A binder to this site on the Bys1 family protein of Paracoccidioides brasiliensis faces two kinds of surface: strands that mix small, aromatic and charged side chains, and loops rich in glycine and serine, which offer little besides backbone. The chemical problem is to cover both without burying polar groups unpaired. Structures and binding outcomes here all came from computation, not experiment.

Target: MRFSPLLLGALAALTPAAQAVGNAIVINKCTFPAFLNSVGSQIGPEKYLAPNGGRYSEPFRRDPQSGGIALKITRESGGLVKGAPQTIYAYNLNNNLIWYDLSNVFGNPFEPKALRLSPSDTRCPTIFWPNGVPPAGSQTRNCQPNSDVILTLCA

Starting nanobody: QVQLVESGGGLVQAGGSLRLSCAASGRGFRYYVIGWFRQAPGKEREFVAAINLLFGNTYYADSVKGRFTISRDNAKNTVYLQMNSLKPEDTAVYYCAAALLGGVVISKPESYDYWGQGTQVTVSS

Folding the sequences together gives this model.
Amino acid sequence: MRFSPLLLGALAALTPAAQAVGNAIVINKCTFPAFLNSVGSQIGPEKYLAPNGGRYSEPFRRDPQSGGIALKITRESGGLVKGAPQTIYAYNLNNNLIWYDLSNVFGNPFEPKALRLSPSDTRCPTIFWPNGVPPAGSQTRNCQPNSDVILTLCA
Amino acid sequence: QVQLVESGGGLVQAGGSLRLSCAASGRGFRYYVIGWFRQAPGKEREFVAAINLLFGNTYYADSVKGRFTISRDNAKNTVYLQMNSLKPEDTAVYYCAAALLGGVVISKPESYDYWGQGTQVTVSS
């Protein structure tokens, strides 16, 4: 009796919210720290990405009041509020697809280190910036929504 | 810096159609949400529709759903508002606005950083 109610309650509470979607993941392979905020209609708390493997993960989410979710990444604590150079991993769940994009604003914080934004579903396109600087052309792609989509800093 | 110029307003009979255009210039425009807002005399500026240029999502106020369609032409850096089944209540100055993705509340005018000068739409009985 004790196990059944707890399992049912936990599964019910998590299952409706999960929507069978993958995760947005950021992995810091740089030898220096990075700082991340998950931003929809509100700015989420700053997350520390430790050098040499620090990571952040969130399930893909919707924010009905915003135009998508932006994982905004800087090289200094408080960088978002200070207007420091940012790399932005943006994503959007739309029409049974996960859309992902990579961009920089206010500078190129990871130049000259590589940036790689890769779905775990290897049939979906990778965005690769060999020097941390956006190339010409669209940096927006999509994948089936169950794939993770992983940004590696200093790839 | 993004600069926005609206066009396509005019006088139309109730039940008619108009297409508004918002022509944009500036670097990085594709990273913006473009919103249409309108303001009737003596009223607050109200949300009409928006498009996320990066991901293509569209948003509509309840008062215009099914009648208005927002779209874009990437080659021309232009966003369109197709307005069908127009009513006298749609009479207003229509403004196009732009905000960077992330931290924008789609329906809130104060979330938008750049504004056009507006174009008048008048719907007569």

Numbering ran sequentially along each chain, without an antibody scheme. In the starting design, the first baseline, CDR1 and CDR2 met the target's strands around A90 to S103. CDR2 and CDR3 reached its loop at Q65 to G68, and CDR3 also met its G40.

## Trial 1: G102S

G102S was predicted to be deleterious. This CDR3 glycine had grazed target V39, G40 and K72, and the serine variant had no reliable pose. Serine may have restricted the backbone or introduced an unpaired hydroxyl.

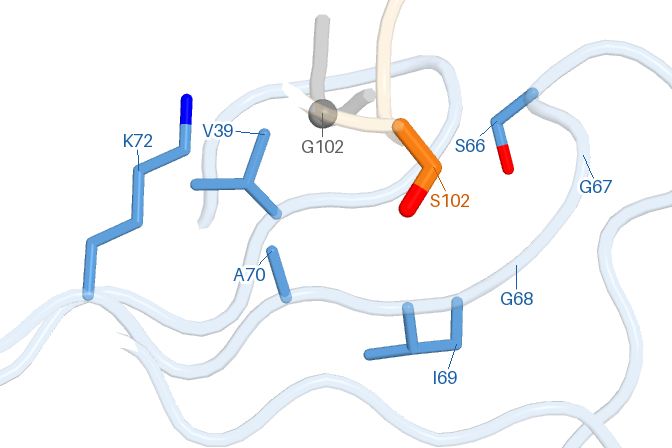
G102S near target V39, A70 and K72, with the old side chain gray, the new one orange and target residues blue. The close-ups each come from a single predicted structure, whose polar contacts are dashed; the discussion ignores those that don't recur across predictions.

## Trial 2: F55R

With F55R, predicted affinity was lower. The CDR2 phenylalanine had rested against target A90, Y91, N92, W99, D101 and T140, whereas the arginine variant could not be placed confidently. A flexible cation probably substituted poorly for a flat ring, even near the target's acidic D101.

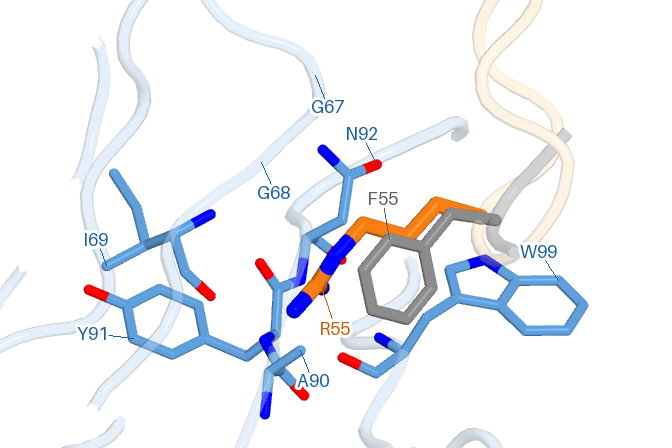
F55R laid onto the earlier pose, near target A90, N92 and W99.

## Trial 3: G102N

G102N underperformed in silico. The glycine's light contact with target V39, G40 and K72 again gave way to an uncertain pose. Asparagine tolerates some backbone angles typical of glycine, but its amide may have lacked a partner here.

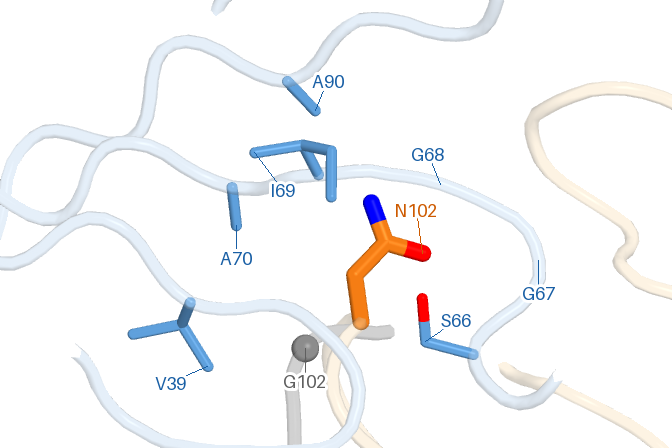
G102N beside target V39, G68 and A70.

## Trial 4: R30G/V104T/V105T

R30G/V104T/V105T was expected to hurt, and no dependable pose emerged. It removed the CDR1 arginine that had formed a salt bridge with target D101, and added hydroxyls at CDR3 positions that had brushed target S41 and Q65. Either could have contributed.

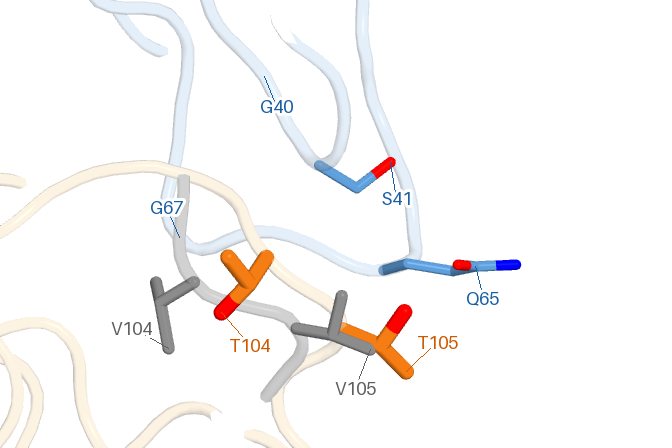
V104T and V105T laid onto the earlier pose, near target G40, S41 and Q65.

## Trial 5: Y31H

Y31H outperformed the baseline in silico and was carried forward. In CDR1, histidine lay against target S103 as tyrosine had. The new contacts arose in CDR3: binder L100 met target V105, binder V105 met target S41, and the binder's G102 backbone hydrogen-bonded to target K72. The smaller ring may have let the nanobody settle more closely.

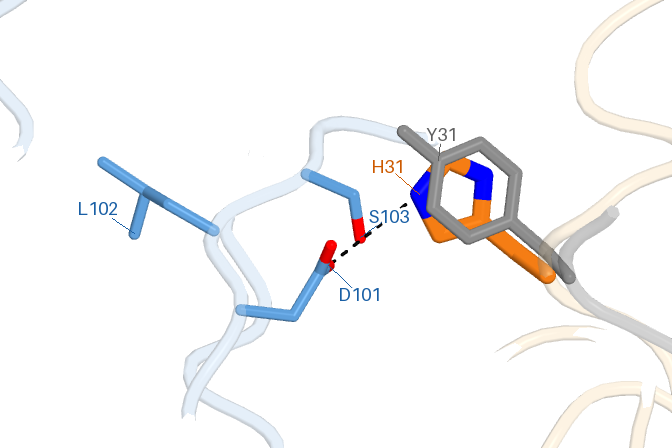
Y31H beside target D101, L102 and S103.

## Trial 6: G103D

By the model, G103D was less likely to bind. This CDR3 glycine had made a backbone-to-backbone hydrogen bond with target G40, and the variant lacked a trustworthy pose. So close an approach may have left little room or water for a carboxylate.

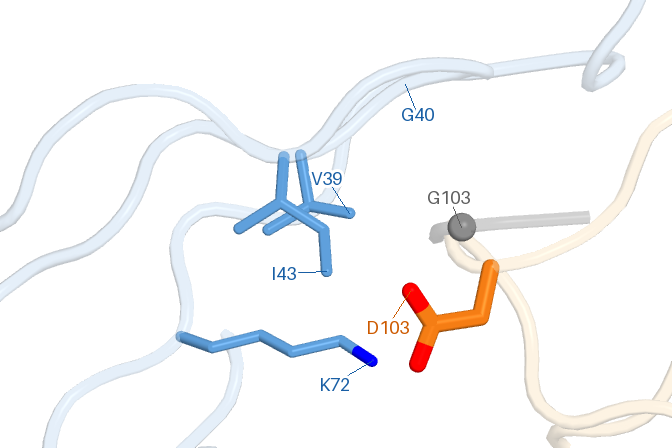
G103D near target V39, G40 and K72.

## Trial 7: F55N

Predicted affinity was far lower with F55N, and the pose was unresolved. A short, polar amide presumably could not cover the surface that the ring had spanned across target A90, Y91 and W99.

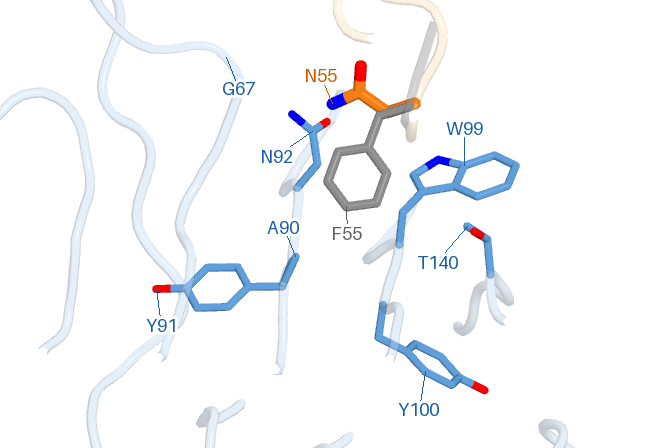
F55N laid onto the earlier pose, near target A90, Y91 and W99.

## Trial 8: F55L

F55L was predicted to be deleterious. The nanobody took a different pose, with leucine against target R62 instead of the patch around W99. Hydrophobicity alone thus appeared insufficient to hold the original arrangement.

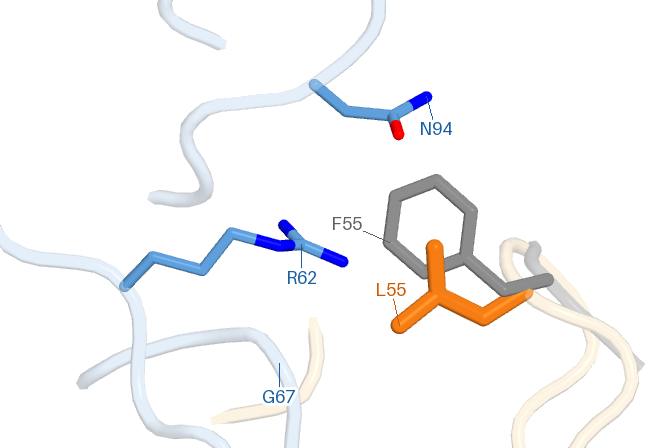
F55L near target R62, G67 and N94, with the old binder laid onto the new pose.

## Trial 9: G102M

G102M underperformed the baseline in silico. Methionine kept the backbone hydrogen bond to target K72 and added packing on target G68 and A70, while binder L100 reached target F106. However, binder F55 lost contact with target T140. A side chain could evidently be accommodated, but perhaps only by disturbing the fit elsewhere.

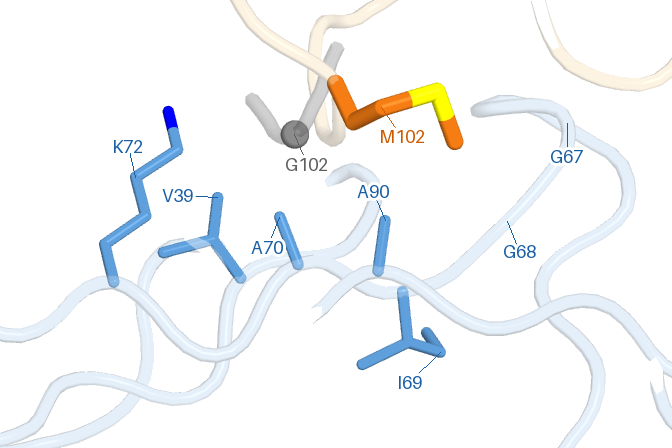
G102M beside target G68, A70 and K72.

## Trial 10: H31R/F55L/V105F

H31R/F55L/V105F was expected to hurt greatly, and it yielded no reliable pose. It replaced the binder residues that had met target S103, the W99 patch and S41, respectively. F55L had been unfavorable alone, but the shares of the other changes were unknown.

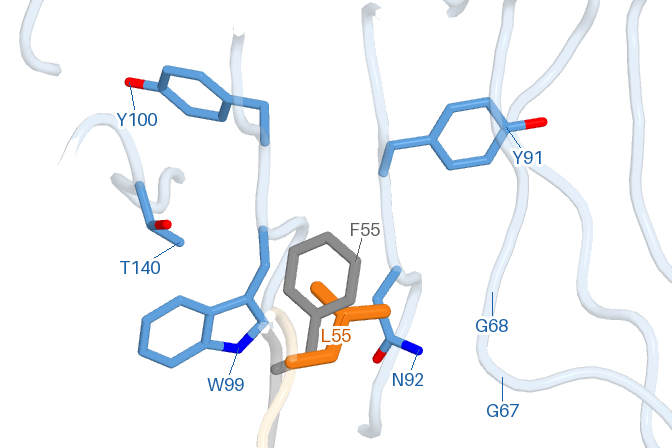
F55L laid onto the earlier pose, near target Y91, N92 and W99.

## Trial 11: F55V

F55V left the nanobody less likely to bind, by the model, and without a settled pose. Valine, though nonpolar, was probably too short to reach across target A90, W99 and T140 as the ring had.

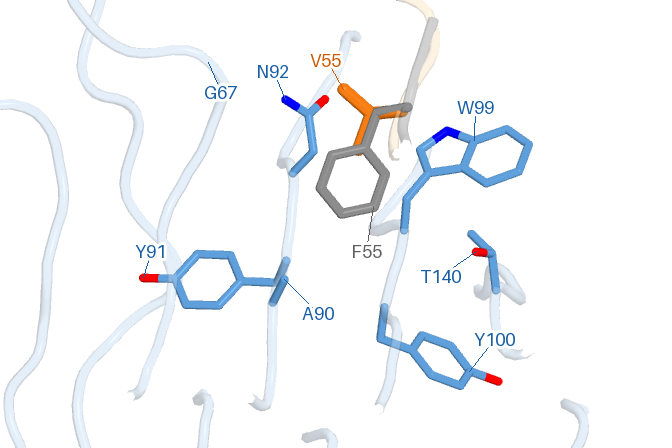
F55V laid onto the earlier pose, near target A90, W99 and T140.

## Trial 12: V105Q

Predicted affinity was lower for V105Q. Glutamine in CDR3 touched target S41 just as valine had, so the contacts did not explain the difference.

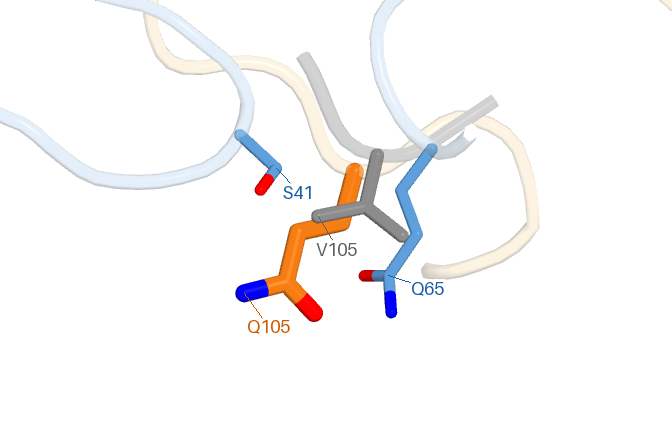
V105Q beside target S41 and Q65.

## Trial 13: L100V

L100V was expected to hurt. The CDR3 leucine had leaned on target V105, whereas valine made no persistent contact with the target. The shorter side chain likely fell short of this nonpolar partner.

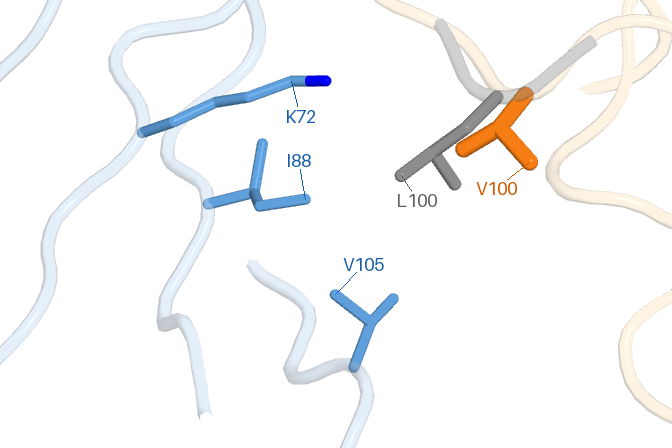
L100V near target K72, I88 and V105.

## Trial 14: G28N/H31Y/V104Y

G28N/H31Y/V104Y underperformed in silico, with an uncertain pose. Binder G28 had made no lasting target contact, H31 had met target S103, and binder V104 had skimmed target G40, S41 and Q65 to G67. Undoing Y31H plausibly contributed, although a bulky tyrosine at 104 might also have crowded those loops.

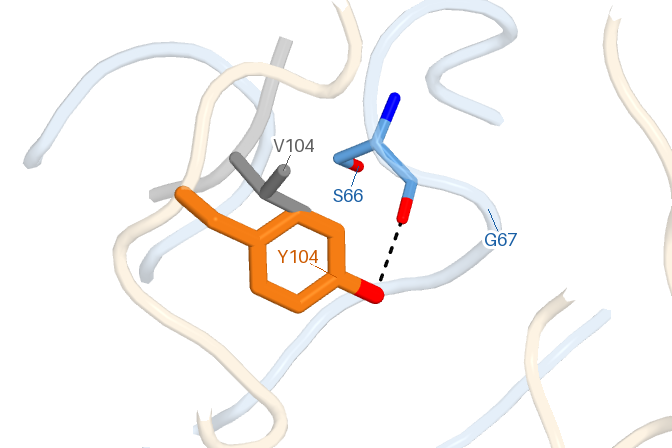
V104Y beside target S66 and G67.

## Trial 15: L54I

L54I was predicted to be beneficial and joined Y31H in the baseline. Isoleucine in CDR2 sat against target D101 as leucine had, and the neighboring binder F55 gained contact with target Y100. Branching nearer the backbone may have helped seat that ring.

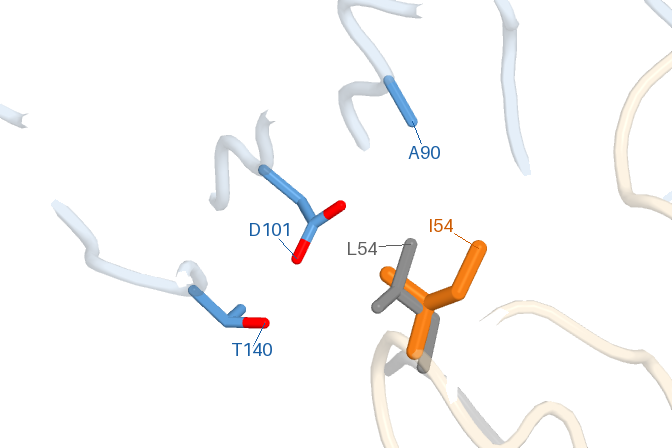
L54I near target A90, D101 and T140.

## Trial 16: F55E/L100W/I106W

F55E/L100W/I106W was predicted to be strongly deleterious, and no credible pose remained. Binder L100 had lightly touched target V105 and F106, and binder I106 had held target Q65 and S66. Glutamate in place of the F55 ring might have been repelled by target D101, but the bulky tryptophans could also have been responsible.

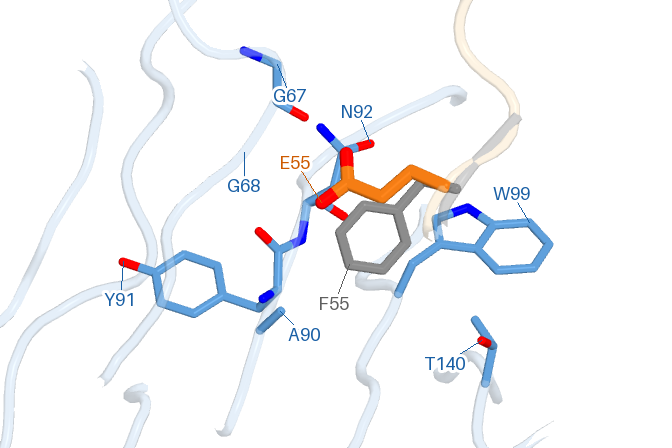
F55E laid onto the earlier pose, near target A90, N92 and W99.

## Trial 17: N52I/L101F/I106L

With N52I/L101F/I106L, predicted affinity was far higher, and the changes were kept. In CDR2, I52 traded a hydrogen bond to the target's G67 backbone for packing on that residue, which binder Y59 now also touched. In CDR3, L101 had met target G68 and bonded to K72 through its backbone, while F101 spread over target G68, I69, A70 and A90. Binder L106 preserved the backbone hydrogen bond to target Q65 and the packing on Q65 and S66. Broader nonpolar cover of small target residues plausibly helped, but no change was tested alone.

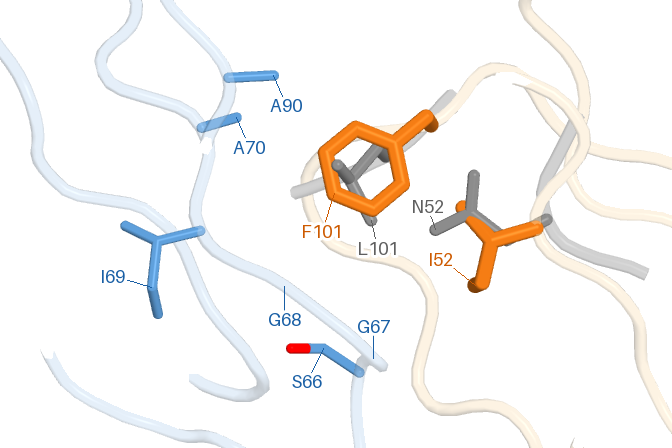
L101F and N52I near target G67, G68, I69, A70 and A90.

## What the predictions favored

The best design carried Y31H/N52I/L54I/L101F/I106L. It had a confidently modelled interface and far outperformed the start in silico.

Final nanobody: QVQLVESGGGLVQAGGSLRLSCAASGRGFRHYVIGWFRQAPGKEREFVAAIILIFGNTYYADSVKGRFTISRDNAKNTVYLQMNSLKPEDTAVYYCAAALFGGVVLSKPESYDYWGQGTQVTVSS

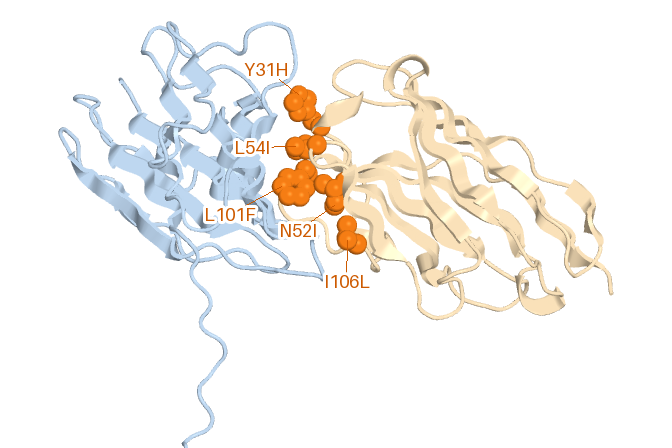
The final complex, with the target pale blue, the binder pale orange and side chains differing from the start as orange spheres.

The predictions favored phenylalanine at binder position 55, covering the target's strands around A90, W99 and T140, with isoleucine at 54 against target D101. The target's G67 to A70 stretch suited nonpolar cover from binder I52, Y59 and F101, although N52I and L101F were only assessed together with I106L. Hydrogen bonds involving backbone completed the interface, joining binder N57 to target G67, binder G102 to target K72, and binder L106 to target Q65.

Elsewhere on the binder, the model preferred histidine to tyrosine at 31, leucine to valine at 100, and valine to glutamine at 105, beside target S41. It argued against charged, polar or smaller aliphatic residues at 55, and against giving up glycine at 102 or 103, even for a side chain that added contacts.